Design review of a minibinder against pyrophosphatase PpaX

The target was pyrophosphatase PpaX from Bacillota.

Target sequence: MVKVLLFDLDGTLLPMDTEKFVNHYIKELAPRVSHILDPQVFVKALLTGTDAMMKNLEPNKTNAQVFEDTFLPLVSLQKEEIWPALDEFYEKVFPTFSHLSSPTPLAKKLVEEALNQGFRLAVATNPVFPKAAIYHRLKWAGIDDIPFEIVTVYEEISFTKPHKEYYLEIANRLGVEPNECIMIGNDKQEDMSASSIGMKTFLVEGHVIDRGQPQFRVDEQGTLEQLYEKVKNRQGLFS

Starting sequence of the 72-residue binder: SEEDFKELLLEIIELVLSDDDDIDLVKKFLENNPEITEENQQELYDKLDDDSAEAVRALFKFFHRLRSFRSR

In silico complex, binder last:
């Protein structure tokens, strides 16, 4: 019996153009630390640290620890020398990026209905951003007041999509078996890879990402509105 | 589109590189190469100074992964 719904955020509950978003993010962030270090050094270190998080399979480090262990030596700084500028950026500048997203009122309708039906909820986004950045995006989606049991933030999670270790960590923290979870997302690889450990999978249509390989099981699919109706009526995977 | 992708790359390259000759080399590379491959990237890196080559390599790797992430 399914107990928990895992929701992807970007492209599922919060539509956005990821390339434009990341481009804008780098362009706004790099100048704000240019008084501390050369933008060339900063951007290289930022991207290298991000790559390290995405490849890491060490279970005893959070993604934030992996990032810091890679990033800080590359910039030859102590954390205290740059983190205040990064914290201010996430607090004051990052919220202004909301214009790069396209929120839908269906997001709140869906998650509220899932709660009304008795499902437990988690946000299972790719955890490569600080907590502040993810919570701003929850606010843009209109779901920051929803009692999600887990929101995957890089300060707390050790793995990234599509690694099976990422999905195993989430199930373990929730105290459930993988087959008691439905992963709901739009990416045939990143999100549907949850099936590799026995999670049920729902592919949200409209903005499907299909990278060709590898192929993963999709148990059901539909638009966000069709998903809402299935949850409301306890149909299919939600019965 | 490929043109949109190259525009995004150029905006970041102009931000992170300070050497106008290296910026011009990257601009010409993007104009002259419809596809960015490992082979033609190495020819570009050989012409850039070491620090610029490292930065450009990181950017190309990151944005290519962002675009074709999950499929390659």
């Amino acid at each position: 019996m399914v107990k928990v719904l895992l929701f992807d955020l970007d492209g599922t509950l919060l539509p956005m153009d990821t390339e434009k978003f990341v481009n804008h993010y780098i362009k706004e962030l790099a100048p704000r630390v240019s008084h501390i270090l050369d933008p060339q050094v900063f951007v290289k270190a930022l991207l290298t640290g991000t790559d390290a998080m995405m490849k890491n399979l060490e279970p005893n480090k959070t993604n934030a620890q992996v990032f810091e262990d890679t990033f800080l030596p590359l910039v030859s700084l102590q954390k205290e020398e740059i983190w205040p500028a990064l914290d201010e950026f996430y607090e004051k500048v990052f919220p202004t990026f909301s214009h790069l997203s396209s929120p839908t009122p269906l997001a709140k309708k869906l998650v509220e209905e899932a709660l009304n039906q008795g499902f437990r909820l988690a946000v299972a986004t790719n955890p490569v951003f600080p907590k502040a950045a993810i919570y701003h995006r929850l606010k843009w989606a209109g779901i920051d007041d929803i009692p999600f049991e887990i929101v995957t933030v890089y300060e707390e999670i050790s793995f990234t999509k599509p690694h099976k270790e990422y999905y195993l960590e989430i199930a373990n923290r929730l105290g459930v078996e993988p087959n008691e979870c439905i992963m709901i997302g739009n990416d045939k690889q990143e999100d549907m890879s949850a099936s590799s450990i026995g999670m049920k999978t729902f592919l949200v249509e409209g903005h499907v990402i299909d990278r060709g390989q590898p192929q993963f099981r999709v148990d059901e699919q539909g638009t966000l509105e069709q998903l809402y109706e299935k949850v409301k009526n306890r149909q299919g995977l939600f019965s | 589109s490929e043109e949109d992708f190259k525009e995004l790359l150029l905006e970041i390259i102009e931000l992170v590189l300070s050497d106008d000759d290296d910026i011009d080399l990257v601009k010409k590379f993007l104009e002259n190469n419809p596809e960015i491959t490992e082979e033609n990237q190495q020819e570009l890196y050989d012409k850039l100074d070491d620090d610029s080559a490292e930065a450009v390599r990181a950017l190309f790797k990151f944005f290519h992964r962002l675009r074709s992430f999950r499929s390659r």

Every structure and effect on binding reported here came from computation, not experiment.

With D4S in the binder, the predicted complex stayed about as stable as before. D4, in the first helix, had no steady contact with the target, and serine only grazed target K20. Removing a negative charge this far out on the rim seemed to matter little. The starting design remained the current lead.

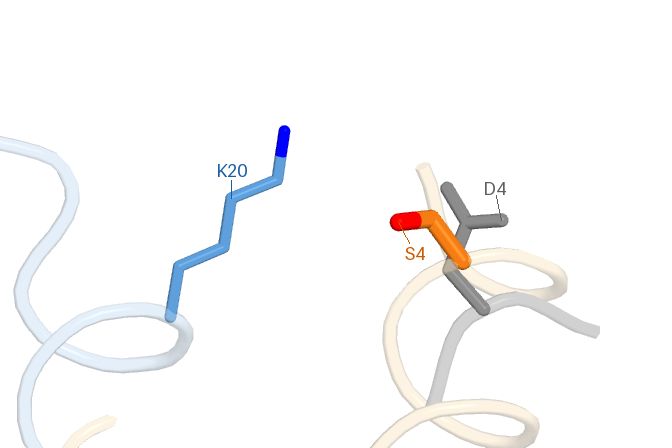
D4S near target K20, with the old side chain in gray, the new one in orange and target residues in blue. Throughout, dashed lines are the polar contacts of just the one model drawn; the text goes by what most predictions agree on, which may be fewer bonds.

In the computational screen, L17V+R67S was predicted to leave binding essentially unchanged. Leucine and valine at loop position 17 both just brushed target Q40. In the fourth helix, R67 had rested against target E19, whereas serine made a backbone hydrogen bond to it, and binder R65 gained a hydrogen bond to the backbone of target K161. These bonds may have offset the lost arginine contact. Neither substitution was kept.

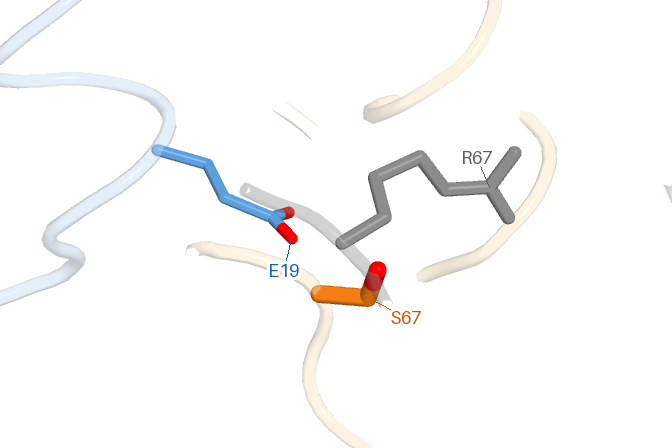
R67S beside target E19.

F62R+R67E seemed to hurt predicted binding severely. The mutant could not be placed reliably on the target, so its contacts were unknown. Binder F62 had lain against target V22, L47 and T50, a largely nonpolar patch that would poorly accommodate a charged arginine. Glutamate at 67 would also bring a negative charge toward target E19. Either could have contributed, and the pair was dropped.

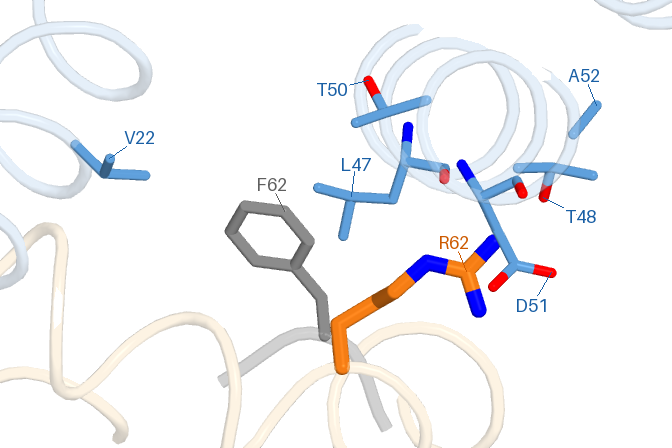
F62R laid onto the earlier design's pose, with target V22, L47, T50 and D51 among the residues drawn.

With L8N, the modelled binder appeared to hold the target about as tightly as the current lead did. Asparagine kept both the packing and the backbone hydrogen bond that leucine had made with target N23, suggesting that this first-helix position did not need a hydrophobic side chain. Binder R67 lost its packing against target E19 at no evident cost. The lead was unchanged.

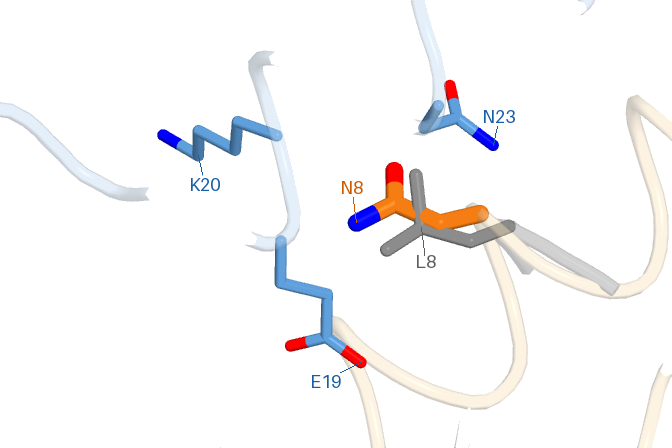
L8N with target E19, K20 and N23.

For the binder in complex with the target, E54L+A58G+R65K was predicted to reduce affinity. No trustworthy pose emerged. In the current lead, binder E54 formed a salt bridge with target K44, A58 sat against target L47, and R65 paired with target D51. Leucine cannot form a salt bridge, glycine removes a methyl group and tends to destabilize helices, and lysine keeps arginine's charge with less reach. Their effects could not be separated, and none was retained.

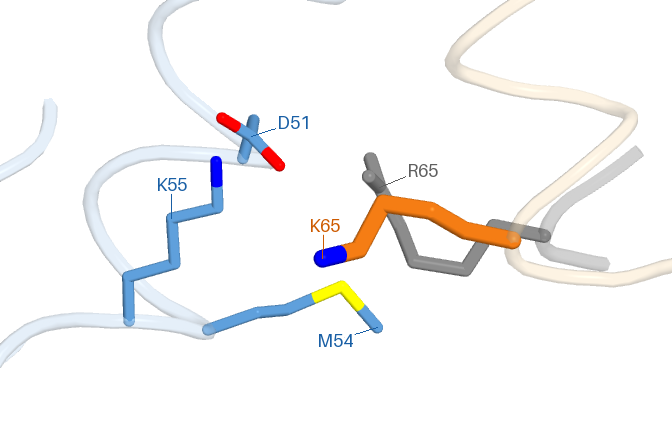
R65K laid onto the earlier design's pose, near target D51, M54 and K55.

Following L8N+L15V+D20P, the binder was predicted to bind much more strongly. N8 preserved the contacts with target N23, while the shorter, branched V15 packed against target P31 where leucine had met A30. Position 20, at the start of the second helix, had no steady target contact before or after. Nearby, binder L17 settled onto target Q40 and S18 made a backbone hydrogen bond to it. Binder L59 also reached target V43, although R67 lost its packing on target E19.

Because L8N alone had been neutral, the gain probably involved V15, P20 or both. Valine may have seated the first helix differently, and proline may have stiffened the end of the adjoining loop. This mutant became the current lead, with all three substitutions.

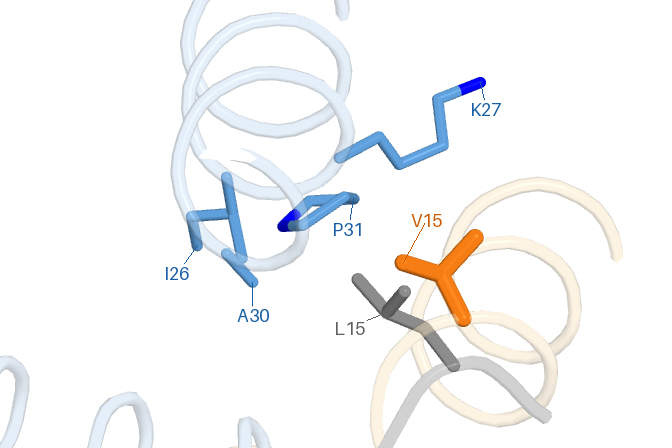
L15V with target I26, K27, A30 and P31.

Owing to I12F+A58M+R65Y, the computed complex weakened sharply. Phenylalanine at 12 met the same target residues as isoleucine: N23, I26 and K27. Methionine at 58 kept target L47 but exchanged K44 for T48. Tyrosine at 65 retained a backbone hydrogen bond to target R211, packed against it and hydrogen-bonded to target E190, but gave up arginine's contact with target M54.

The binder shifted, with V15 moving from target P31 to V43, and V16 and L17 leaving target Q40. The added bulk may have displaced the helices, which new contacts, including those of binder N8 and E11, did not make up for. The mutant was set aside.

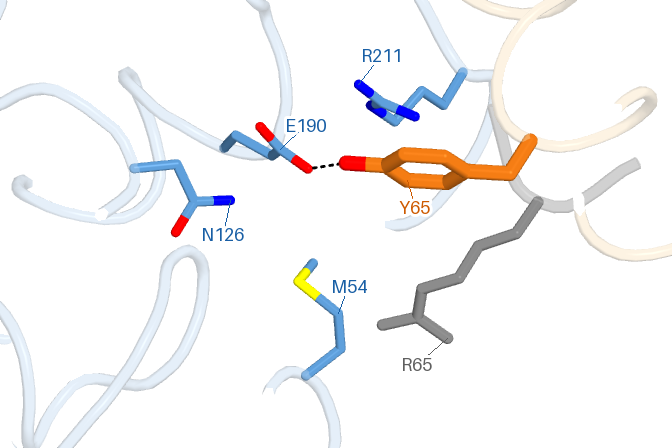
R65Y with target M54, N126, E190 and R211.

The screen predicted that D19Y+E54L+A58K would greatly weaken binding. Binder position 19 had no steady target contact as either residue. L54 lost glutamate's packing and salt bridge with target K44, and K58 merely skimmed target T48 where alanine had fitted against K44 and L47. A plausible reading was that the target's lysine had lost an acidic partner and acquired a positive neighbor. The pose moved, separating binder L17 from target Q40, L59 from target V43 and K61 from target D51. The current lead stood.

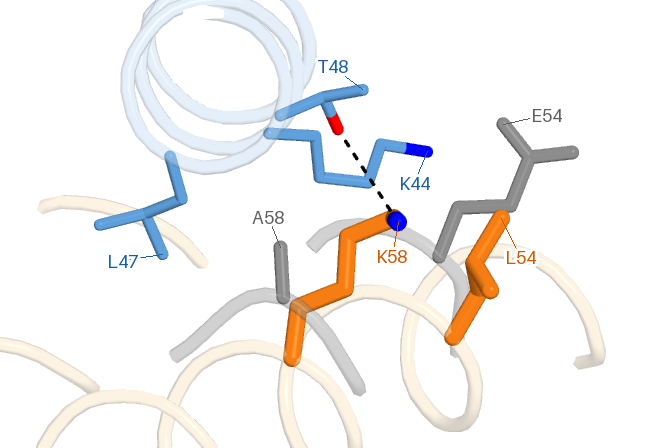
A58K and E54L with target K44, L47 and T48.

L9W seemed to hurt binding in the model. Both leucine and tryptophan at this first-helix position made only glancing contact with target N23, so the contacts did not explain the loss. The large ring might have disturbed the binder's own packing. Leucine was retained.

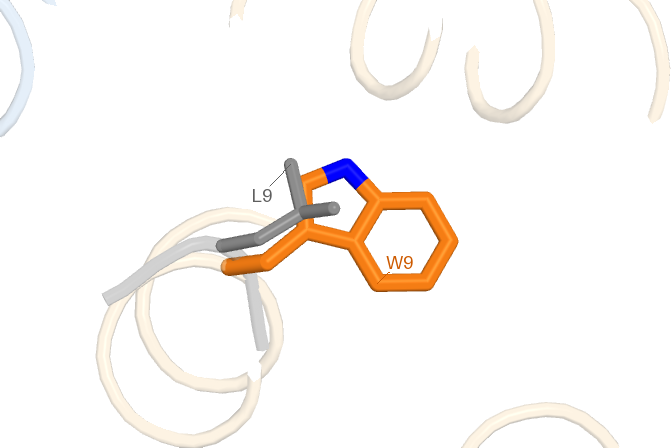
L9W, with no target residue close enough to be drawn.

With E11R+E54Q+L59F, the binder was expected to bind far less tightly. The model gave no dependable arrangement for the complex. Binder E11 and E54 had formed salt bridges with target K27 and K44, respectively, and the substitutions reversed one charge and neutralized the other. Phenylalanine might also have crowded the place where L59 met target V43 and L47. No single cause could be identified, and the mutant was discarded.

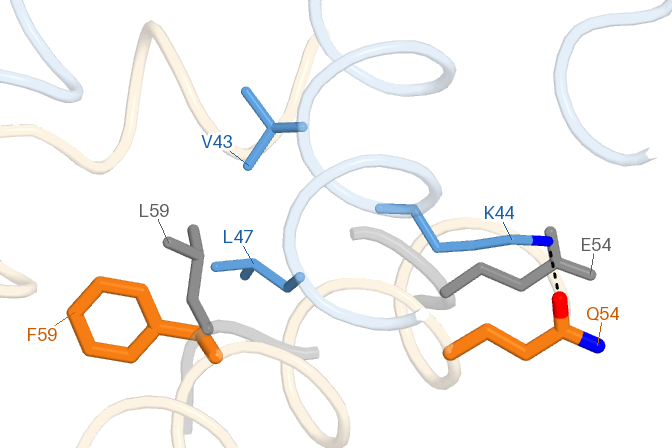
E54Q and L59F with target V43, K44 and L47.

R67Q was an affinity-reducing change in the modelled complex. In the current lead, arginine only lightly touched target E19 and R211, and glutamine had no steady contact at all. Attraction to E19 may have been useful even without close packing. However, serine had been tolerated here alongside L17V in the starting design, so any need for arginine appeared to depend on context. R67 stayed.

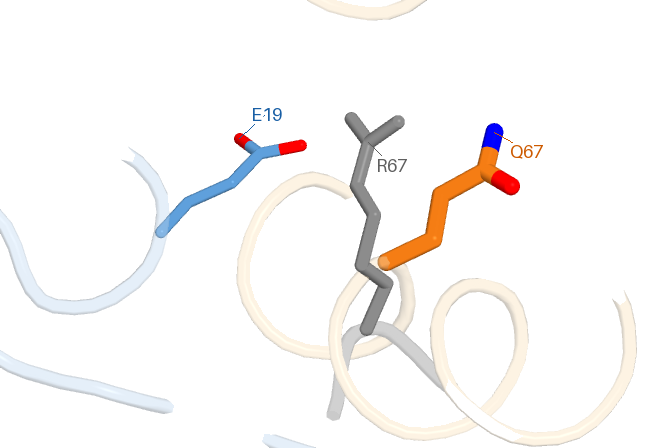
R67Q near target E19.

Following L17F+A58N+R67H, the modelled binder bound much more weakly. F17 still lay against target Q40. N58 kept target L47 but lost K44, and H67 packed on and hydrogen-bonded to target E19. Binder E11 gained a hydrogen bond to target N23, but S18 lost its bond to target Q40, and L59 and F63 came away from target V43 and V22, respectively. The new polar contacts apparently did not repay these losses. Asparagine may have suited the spot beside L47 poorly, though it was not tested alone. Nothing was carried forward.

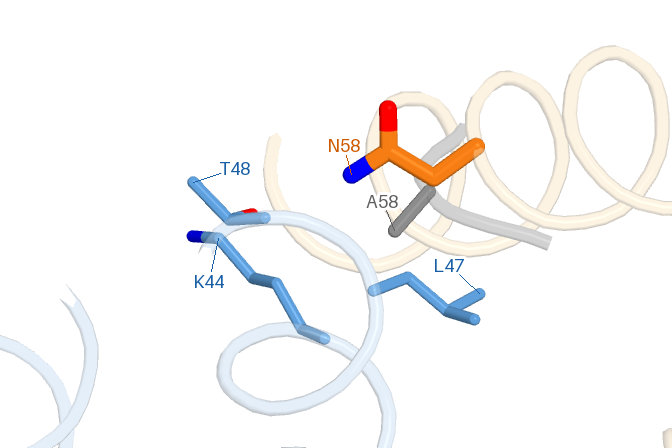
A58N with target K44, L47 and T48.

Owing to L17V+K61M, the predicted complex became far weaker. Binder K61 had formed a salt bridge with target D51, despite lying near the like charge of target K55, whereas methionine found no steady partner. V17 only brushed target Q40, against which leucine had packed. Binder V16 gained a backbone hydrogen bond to Q40 as S18 lost one, E11 packed on target K27, and L59 left target V43.

The lost salt bridge was a likely contributor. L17V could not be cleared by its earlier neutral showing, because L17 had since moved onto Q40. The current lead was kept.

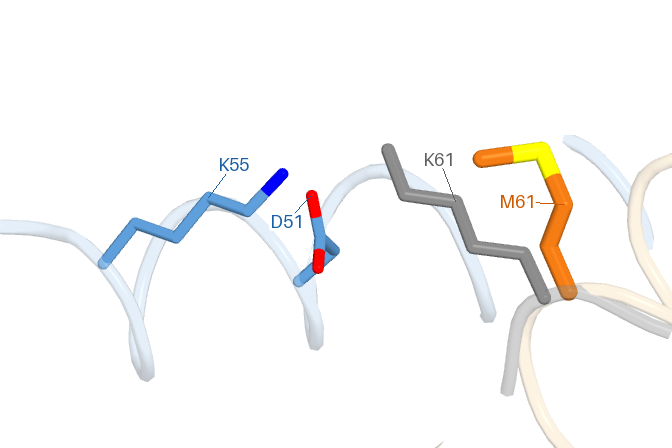
K61M with target D51 and K55.

In the screen, R67S+F69L was predicted to weaken binding. Serine kept only a faint contact with target E19. In the binder's tail, F69 had packed against target R211, but leucine made no steady contact. An aromatic ring offers a flat face to arginine that leucine lacks, although the change at 67 could also have explained the decline. New contacts from binder E11 to target K27 and binder D51 to target Q40 did not compensate, and the pair was not adopted.

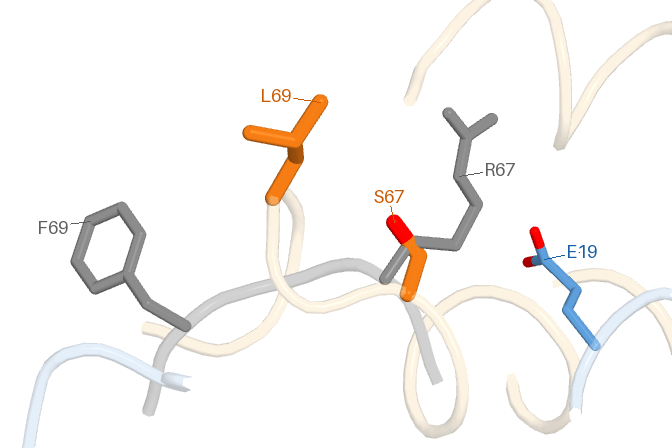
F69L and R67S near target E19, with the old binder laid onto the new pose.

S52A seemed to help predicted binding. Binder S52, early in the fourth helix, had hydrogen-bonded to target Q40. Alanine gave up that bond and scarcely touched Q40, while neighboring binder D51 now packed against it. Alanine favors helices more than serine does, and an exposed hydrogen bond is often worth little in competition with water, so a steadier helix may have outweighed the loss. S52A joined the current lead.

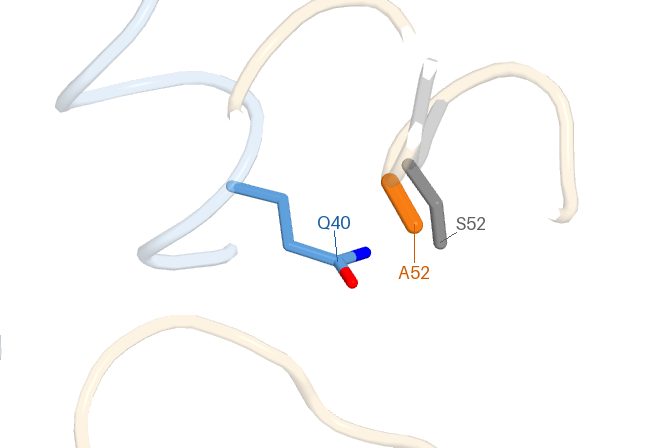
S52A beside target Q40.

With D51K+L66M, the binder appeared in the model to grip the target more tightly. Binder D51 had packed on target Q40 but sat close to the like charge of target D38. Lysine removed that pairing and lay along both Q40 and V41, though it formed no salt bridge. M66 kept leucine's contact with target V22 and its backbone hydrogen bond to target R211, and also reached target T18 and E19. Binder N8 lost its backbone hydrogen bond to target N23. Relieved repulsion and a longer, more flexible side chain at 66 were both plausible causes, and both substitutions were kept.

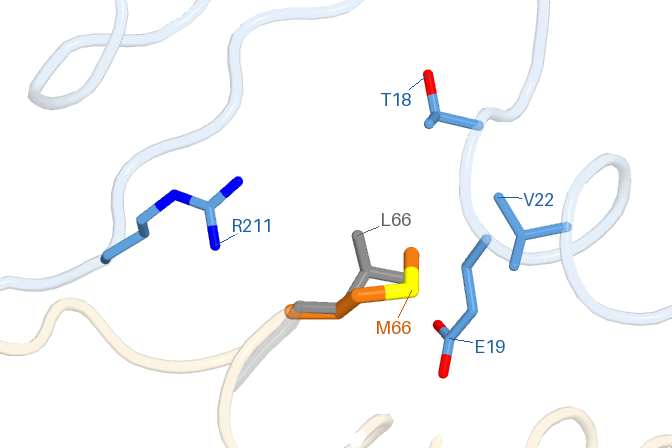
L66M with target T18, E19, V22 and R211.

That mutant was the best design overall. It carried L8N+L15V+D20P+D51K+S52A+L66M, had a confidently modelled interface, and was predicted to bind far better than the starting design.

Final sequence: SEEDFKENLLEIIEVVLSDPDDIDLVKKFLENNPEITEENQQELYDKLDDKAAEAVRALFKFFHRMRSFRSR

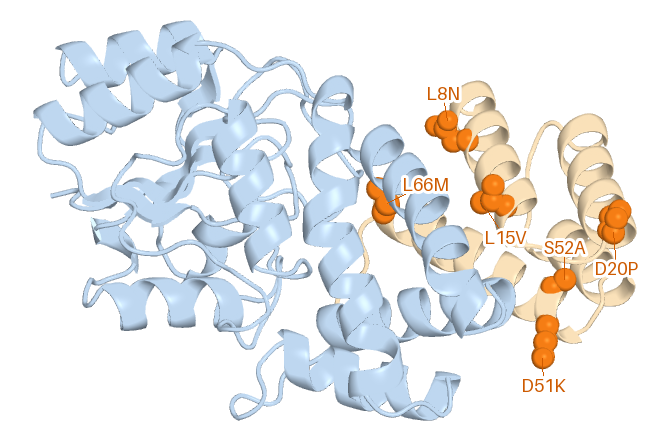
The whole final complex, with the target in pale blue, the binder in pale orange and side chains that differ from the start as orange spheres.

The predictions favored a nonpolar center, with binder I12, L59, F62 and F63 covering target V22, I26, V43 and L47, and flexible M66 extending toward target T18. They favored a small alanine at binder 58, against target K44 and L47, since every mutant replacing it fared worse, always alongside other changes. Around this center, the favored charges were complementary: acidic binder E11 and E54 opposite target K27 and K44, basic K61 and R65 opposite target D51, and R67 opposite target E19.

At the edges, the preferred design placed compact V15 on target P31, the V16 to S18 stretch on target Q40, and aromatic F69 among target P162, Q189, R211, Q213 and P214. It also had proline at binder 20, alanine at 52 and lysine at 51. The predictions argued against tryptophan at binder 9 and glutamine at 67. Less directly, because the evidence came from combined substitutions, they argued against bulkier residues at 12, 58 and 59, a charge at 62, an acid near target D38, and giving up the salt bridges for other polar contacts.